A tyrosine on a strand of the target, a bacterial DUF3224 domain-containing protein, offers both an aromatic face and a hydrogen-bonding hydroxyl. The site around it is mostly sheet, and the binder is a helical minibinder of 73 residues. All structures and outcomes here come from comparing computed models, not from measurements.

Target sequence: MTTRAESTFTSENSETTPREWTGGSMARTRWLKEFTGDLEGASVVEAIMLQVEPAPGGEAGAIYVGVERFECSLHGRKGSFLLTHNATSLGEETGGEWAIVPGSGRDELTGISGHGEILPDHHFVLEYTLP

Starting binder: SNRDIIKRAMLKFVLGTVSEEDKREMARALGGNPELVEAVFARLAETDPEEAFVSLIKITDEELDEFLKEIAQ

This is the structural model for those sequences.
Amino acid sequence: MTTRAESTFTSENSETTPREWTGGSMARTRWLKEFTGDLEGASVVEAIMLQVEPAPGGEAGAIYVGVERFECSLHGRKGSFLLTHNATSLGEETGGEWAIVPGSGRDELTGISGHGEILPDHHFVLEYTLP
Amino acid sequence: SNRDIIKRAMLKFVLGTVSEEDKREMARALGGNPELVEAVFARLAETDPEEAFVSLIKITDEELDEFLKEIAQ
């Protein structure tokens, strides 16, 4: 049975380390988040954002990869879990997934599985299952 | 395309790697409108960087056009 949690968050960038090379650029980033709503608590995101320039005959791309660690109360259940962040745009192909890392749940969130989505205006939706 | 030039500059702005040449290319793609470039960047600076970057990865041509139209108003 899948349960939907809706929250809003604030985000503070605590580190950004940009790098550039011929054909691309990236930033290694860290964000500190505070959540209010169905999920209440905090998280830390460690991510890499990458933009590539077109090669001759190729198309520009962008990649976002990250891991987020939550320490929270989710519908009143206290615990922690990890969420991976993946988004890719390479040519015409676009994809993305925010997935709960299987086995990462702790305390009252042990066994949590599911996925998440960041929506406009700092909204966060988690669709999850607990055993 | 002009949309590709604009999107690339926006992505680089979020990364903190946008150059003056990127801004000039973007202004040309926007019909010679450097004020709109700065307005777009100001809006991106107000948006959570993670949300901004992911939104740009997923953005369609129609959504980009609408975003630029809204900023230009």
């Amino acid at each position: 049975m899948t349960t939907r949690a809706e929250s809003t968050f604030t985000s503070e960038n605590s580190e950004t380390t940009p790098r550039e090379w011929t054909g691309g650029s990236m930033a290694r980033t860290r964000w500190l988040k505070e959540f209010t709503g169905d999920l209440e608590g905090a998280s830390v995101v460690e991510a890499i954002m990458l933009q590539v320039e077109p090669a001759p005959g190729g198309e520009a791309g962008a990649i976002y990869v990250g891991v987020e660690r939550f320490e929270c109360s989710l519908h009143g259940r206290k615990g922690s879990f990890l969420l991976t962040h993946n988004a890719t745009s390479l040519g015409e192909e676009t994809g993305g997934e925010w997935a709960i890392v299987p086995g990462s749940g702790r305390d009252e969130l042990t066994g949590i599985s599911g996925h998440g989505e960041i929506l406009p205006d700092h909204h966060f939706v988690l669709e999850y299952t607990l055993p | 395309s002009n949309r590709d030039i604009i999107k690339r500059a926006m992505l680089k702005f979020v990364l903190g790697t946008v150059s003056e040449e990127d801004k000039r290319e973007m202004a040309r793609a926007l019909g010679g409108n450097p004020e709109l470039v700065e307005a777009v960047f100001a809006r991106l600076a107000e948006t959570d960087p993670e949300e901004a970057f992911v939104s740009l990865i997923k953005i369609t041509d129609e959504e980009l056009d609408e975003f630029l139209k809204e900023i230009a108003q």

That tyrosine is the target's Y64, which lies against binder helix 4, while helix 1 lies against target M49 and Q51. Each trial alters the best design so far and is compared with it.

## Trial 1: F53W

The binder's F53, on helix 4, rests against target M49 and Y64. Briefly, what does F53W do to binding?

It impairs predicted binding, so F53 stays. The tryptophan adds target L50 and a hydrogen bond to the I63 backbone, but binder T17 loses target S25. The larger ring may disturb the fit elsewhere.

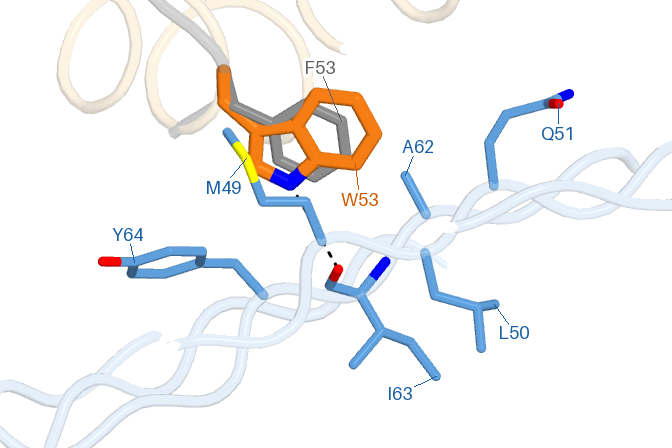
F53W, with the old side chain gray, the new one orange, and target residues including M49, I63 and Y64 blue. Dashes in these pictures mark polar contacts in a single prediction; the text goes by what most predictions agree on, which may be fewer bonds.

## Trial 2: E51I

How would you rate E51I, which replaces a helix 4 glutamate touching target P120?

Highly beneficial, the prediction says, and it is carried forward. The isoleucine lies against target I118 and H122, and binder D48 gains a hydrogen bond to H122. A nonpolar side chain probably suits this patch better than an unpaired charge.

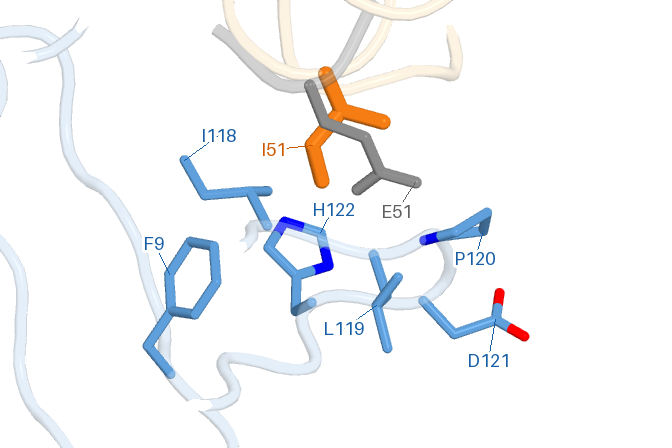
E51I beside target I118, P120 and H122.

## Trial 3: F53I

Binder F53 now touches target M49, L50 and Y64. Would you estimate that F53I strengthens, weakens or preserves binding?

It weakens it greatly, by this estimate, and is dropped. Of those partners the isoleucine keeps only Y64, and helix 1 rearranges its contacts. A branched side chain apparently cannot cover the same surface as the flat ring.

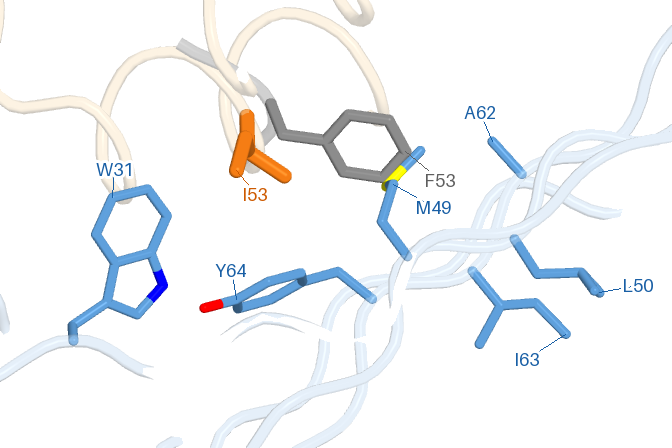
F53I beside target M49, L50 and Y64.

## Trial 4: D48E

The binder's loop residue D48 touches target H122 and hydrogen-bonds to it. In short, how does D48E affect binding?

Modelled binding suffers, so D48 remains. The glutamate keeps H122 and reaches target S11, but binder P49 leaves target W31 and binder R8 leaves target Q51. The extra length may unsettle the loop.

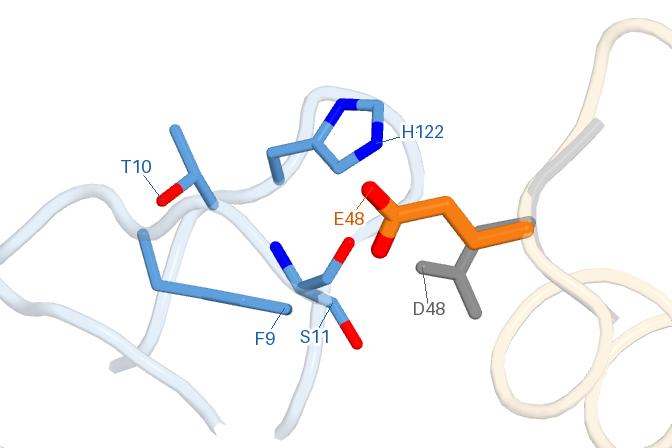
D48E near target S11 and H122.

## Trial 5: D4S and L11Y

On helix 1, D4 has no stable partner and L11 touches target Q51 and A62. How do D4S and L11Y rate together?

Beneficial, as predicted, and both are kept. The serine meets target E59 and hydrogen-bonds to the A60 backbone, while the tyrosine retains the leucine's partners. Removing a negative charge near E59 may help, as may the broader ring, but neither substitution is tested alone.

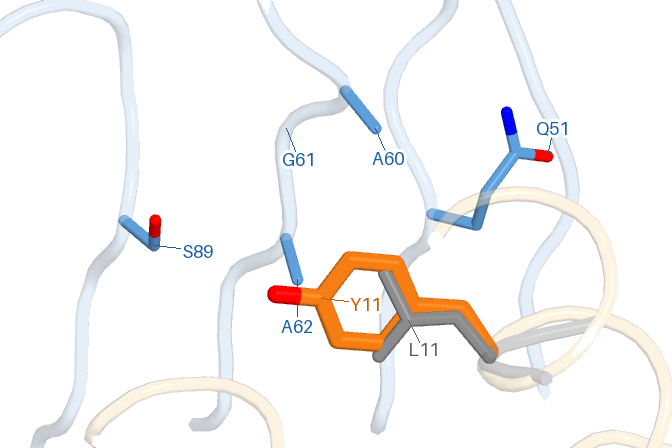
L11Y beside target Q51 and A62.

## Trial 6: L15Y and E50D

On helix 1, L15 touches target S25, M26, A27, M49 and Q51. On helix 4, E50 touches target W31, Y64 and I118, forms a salt bridge with K33, and hydrogen-bonds to Y64 and H85. What is your best estimate for L15Y with E50D?

Much weaker binding, by this estimate, so neither is kept. The tyrosine hydrogen-bonds to target S25 but loses Q51, and binder T17 loses its own bond to S25. The aspartate retains only the salt bridge and contact with Y64. Crowding by the ring or the acid's shorter reach could be responsible.

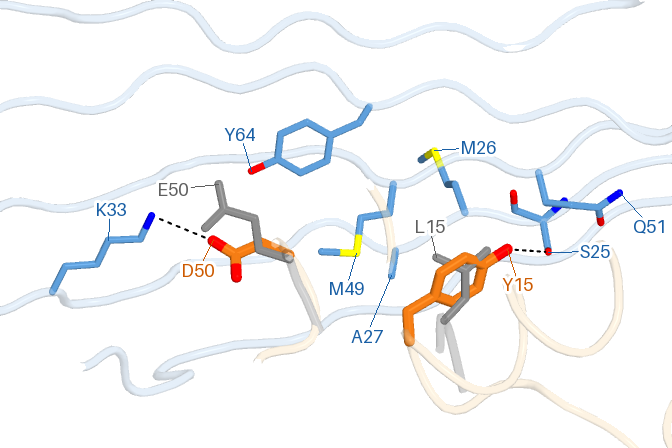
L15Y and E50D with target S25, M49, K33 and Y64.

## Trial 7: I57S

On helix 4, I57 nestles among target A62, I63, A87, T88 and S89. What does I57S do?

It severely impairs predicted binding and is discarded. Only a hydrogen bond from the residue's backbone to target S89 replaces that packing. Serine is probably too small and polar for this pocket.

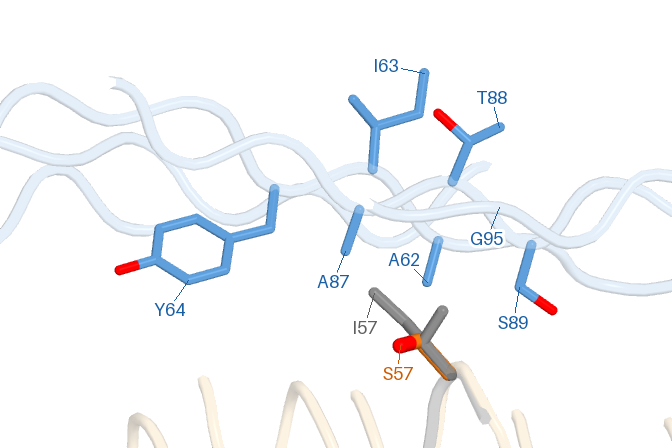
I57S among target A62, A87 and S89.

## Trial 8: I57P

How would you rate I57P, which replaces that same isoleucine between target A62 and A87?

Very harmful, according to the model, so I57 stays. The binder shifts, placing the proline against target A60, G61 and A62. Binder S4 loses its loop contacts, and binder R8 loses its salt bridge to target E53. Proline lacks a backbone amide hydrogen and may distort the helix.

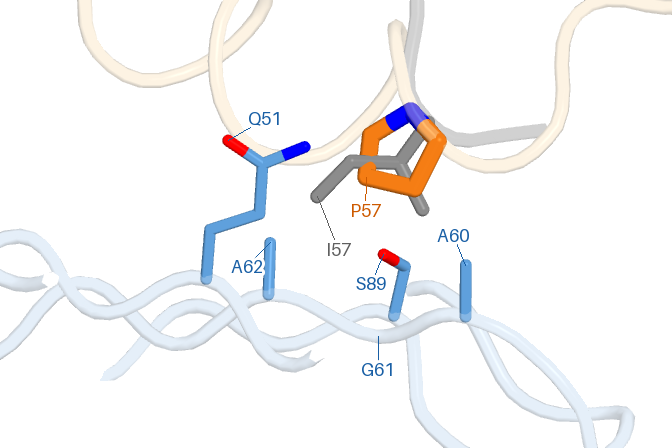
I57P near target A60, G61 and A62, with the old binder laid onto the new pose.

## Trial 9: S4K and D48Y

Binder S4 contacts target E59 and A60, and binder D48 bonds to target H122. Do S4K and D48Y together strengthen, weaken or preserve binding?

They roughly preserve it, by this estimate, and are not adopted. The lysine trades the serine's contacts for a salt bridge with E59. The tyrosine spreads over target F9, T10, S11 and H122, bonding to the S11 backbone instead of H122. Gains and losses may cancel.

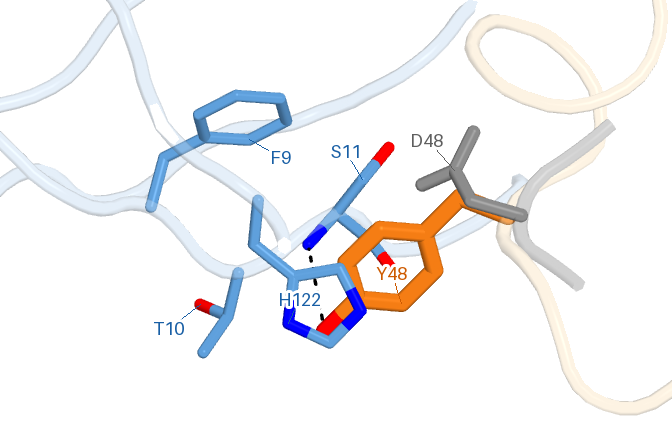
D48Y beside target F9, T10, S11 and H122.

## Trial 10: I57Y

Binder I57 spans two target strands, touching A62 and I63 on one and A87 through S89 on the other. Briefly, I57Y and binding?

The prediction is impaired binding, so I57 remains. The tyrosine touches target A87, S89 and T94, with a backbone bond to S89, but gives up A62, I63 and T88. The ring seems too bulky to sit where isoleucine does.

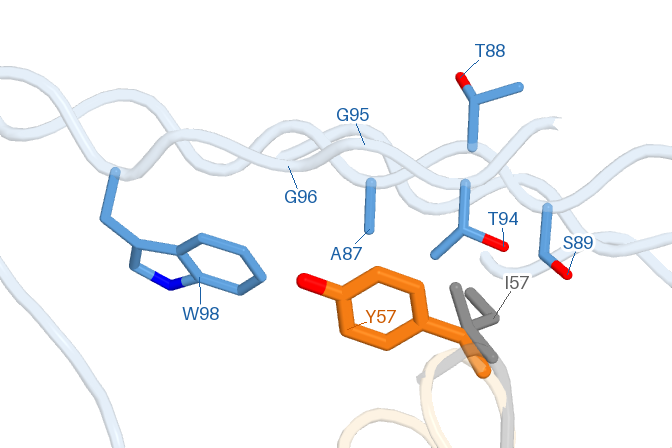
I57Y beside target A87, S89 and T94.

## Trial 11: E50L and I57M

Binder E50 makes polar links to target K33, Y64 and H85, while binder I57 occupies the pocket by target A87. How do E50L and I57M rate?

Very harmful, most likely, in the model; both are dropped. The leucine touches target W31, M49 and Y64 but makes none of those links. The methionine keeps the pocket contacts and adds Y64, while binder D48 loses target H122. The missing polar links are a plausible cause, though the pair cannot be separated.

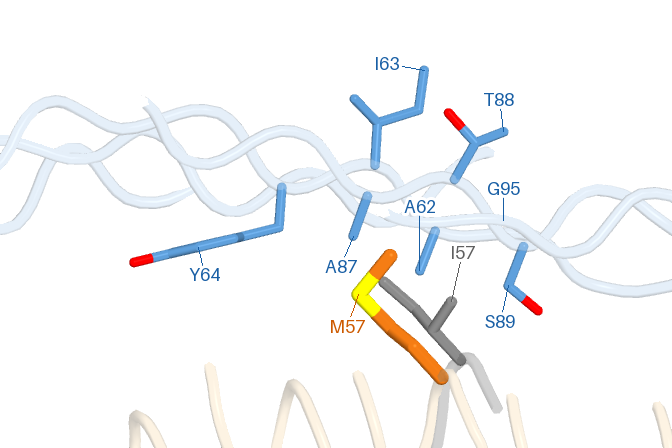
I57M among target A62, Y64, A87 and S89.

## Trial 12: L15I

Binder L15 lies across target S25, M26, A27, M49 and Q51. Could you estimate which way L15I moves binding?

It strengthens it, by this estimate, and joins the best design so far. The isoleucine exchanges target S25 for L50 and keeps the rest. Since the size is unchanged, branching nearer the backbone probably fits this surface better.

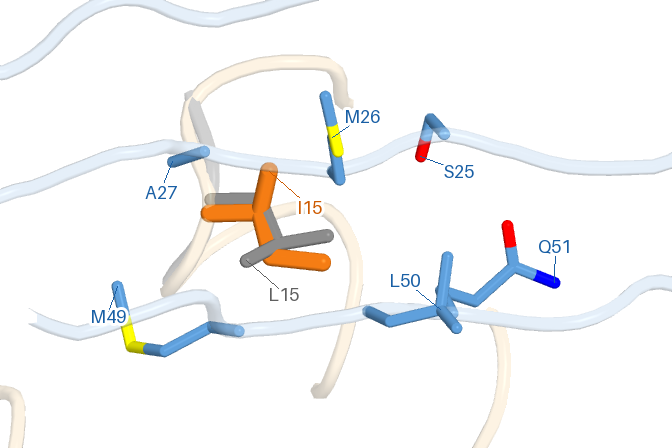
L15I beside target M26, A27, M49 and L50.

## Trial 13: T17F and I57D

The binder's loop residue T17 touches target E20 and bonds to S25, and binder I57 fills its pocket. In brief, what do T17F and I57D do?

They sharply impair computed binding and are left behind. The binder moves, with the phenylalanine on target T16 and P18 and the aspartate bonding to target S89 and the G61 backbone. A charge may be unwelcome in the pocket, but losing the threonine's contacts could also matter.

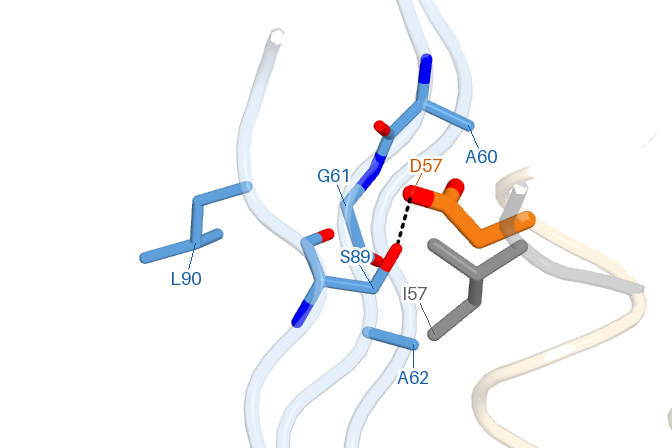
I57D near target G61 and S89, with the old binder laid onto the new pose.

## Trial 14: E50Q

Binder E50 pairs its charge with target K33 and bonds to Y64 and H85. How would you rate E50Q?

Neutral, most likely, on this prediction, and E50 stays. The glutamine keeps the same neighbours and hydrogen bonds, with another hydrogen bond replacing the salt bridge. The charge itself appears dispensable.

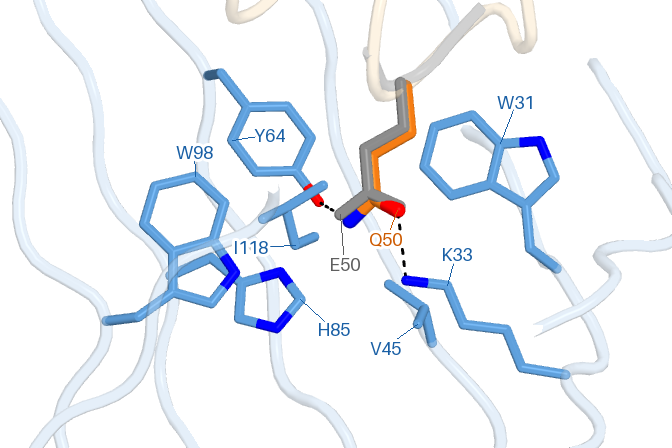
E50Q among target K33, Y64 and H85.

## Trial 15: K12T and I57V

On helix 1, K12 leans on target Q51, while binder I57 reaches from target A62 to S89. Would K12T with I57V strengthen, weaken or preserve binding?

The pair weakens it greatly, by this estimate, and is dropped. The threonine only grazes target S25 and Q51. The valine touches target A87, T88 and T94 but loses A62, I63 and S89. An underfilled pocket is plausible, although either substitution could contribute.

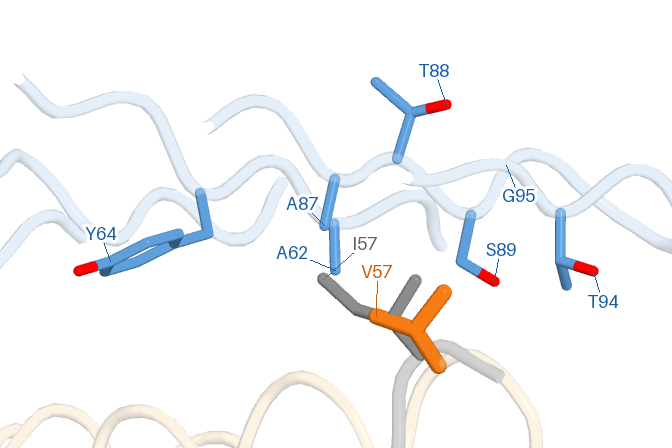
I57V beside target A87, T88 and T94.

## Trial 16: I15M

Binder I15 covers target M26, A27, M49, L50 and Q51. Briefly, how does I15M affect binding?

It impairs modelled binding, so I15 remains. The methionine keeps every partner and adds target S25, so the contacts do not explain the result. Holding a more flexible side chain still may carry a cost.

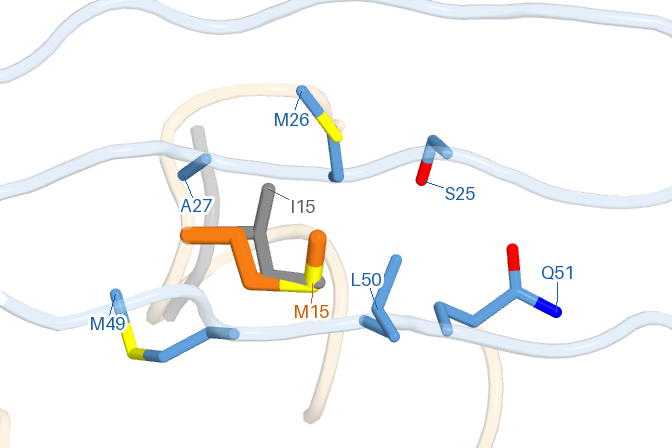
I15M beside target S25, M49 and Q51.

## Trial 17: E50D

With binder E50 linked to target K33, Y64 and H85, how does E50D rate alone?

About neutral, the model suggests, and it is not adopted. The aspartate loses target K33, H85 and I118 but hydrogen-bonds to T29, W31 and Y64, which may compensate. This points toward L15Y as the problem in trial 6, though the surrounding design differs.

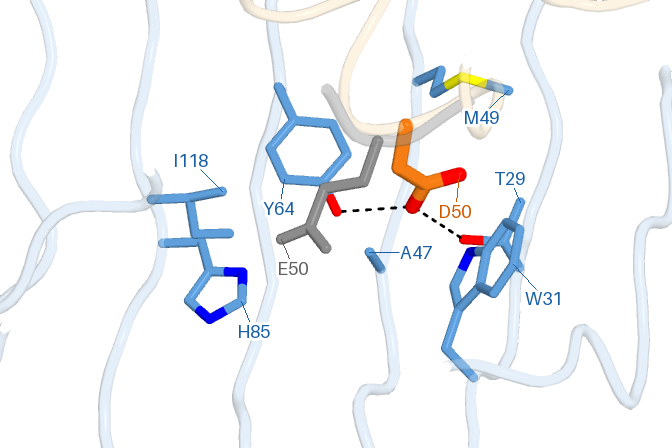
E50D among target T29, W31 and Y64.

## Trial 18: Y11N and F53D

Binder Y11 touches target Q51 and A62, and binder F53 touches target M49, L50, A62 and Y64. What is your estimate for Y11N with F53D?

Far weaker binding is predicted, and neither is kept. The binder cannot be placed reliably, so no new contacts can be described. Swapping both rings for small polar groups probably removes central packing.

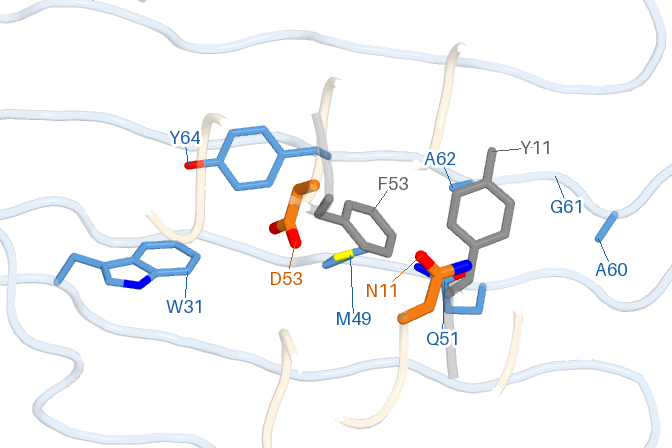
F53D and Y11N with target M49, Q51, A62 and Y64.

## Trial 19: F53V

Binder F53 still rests on target M49, L50, A62 and Y64. In short, what does F53V do?

It impairs predicted binding, so F53 stays. The valine keeps only M49 and Y64, and binder I15 loses target A27 and L50. Lost ring coverage is again a likely cause, although size alone cannot explain why the larger isoleucine costs more in trial 3.

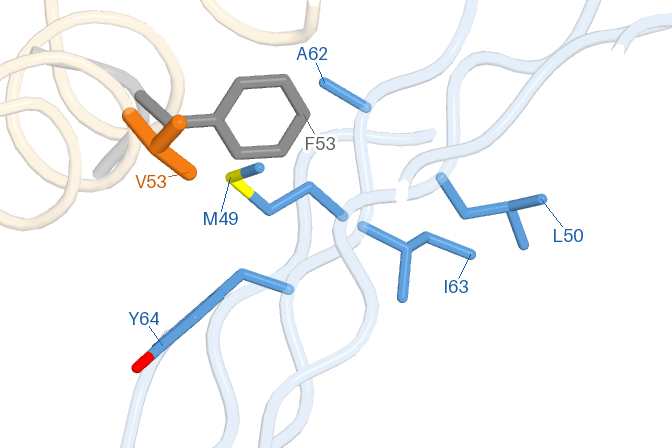
F53V beside target M49, L50, A62 and Y64.

## What does this target want from a binder?

The best design overall carries D4S, L11Y, L15I and E51I. It is predicted to bind far better than the start, with a confidently modelled interface.

Final binder: SNRSIIKRAMYKFVIGTVSEEDKREMARALGGNPELVEAVFARLAETDPEIAFVSLIKITDEELDEFLKEIAQ

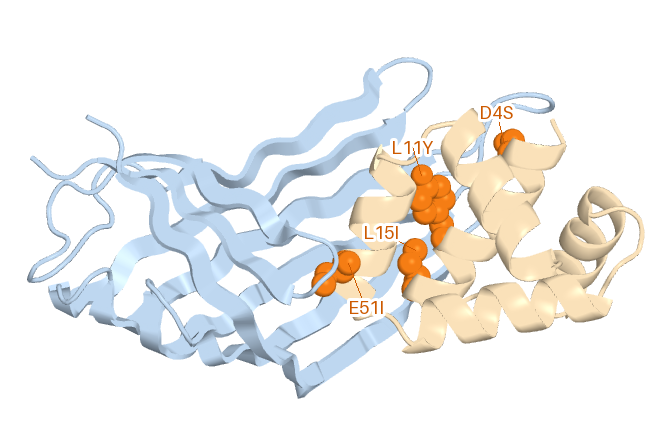
The final complex, with the target pale blue, the binder pale orange, and side chains that differ from the start as orange spheres.

The predictions favor closely fitted nonpolar side chains on binder helix 4: isoleucine at 51 against target I118 and H122, phenylalanine at 53 over target M49 and Y64, and isoleucine at 57 between target A62 and A87. On helix 1 they favor isoleucine at 15 over leucine or methionine, and serine at 4 together with tyrosine at 11. Binder position 50 appears to want hydrogen bonding near target Y64, which glutamate, glutamine and aspartate all supply.

They argue against shrinking or enlarging the binder's ring at 53, placing serine, proline or tyrosine at 57, and lengthening D48 to glutamate. Tyrosine at 15 and leucine at 50 are also suspect, though seen only in paired substitutions. Across this site, matching the shape of each patch appears to matter more than reaching additional target residues.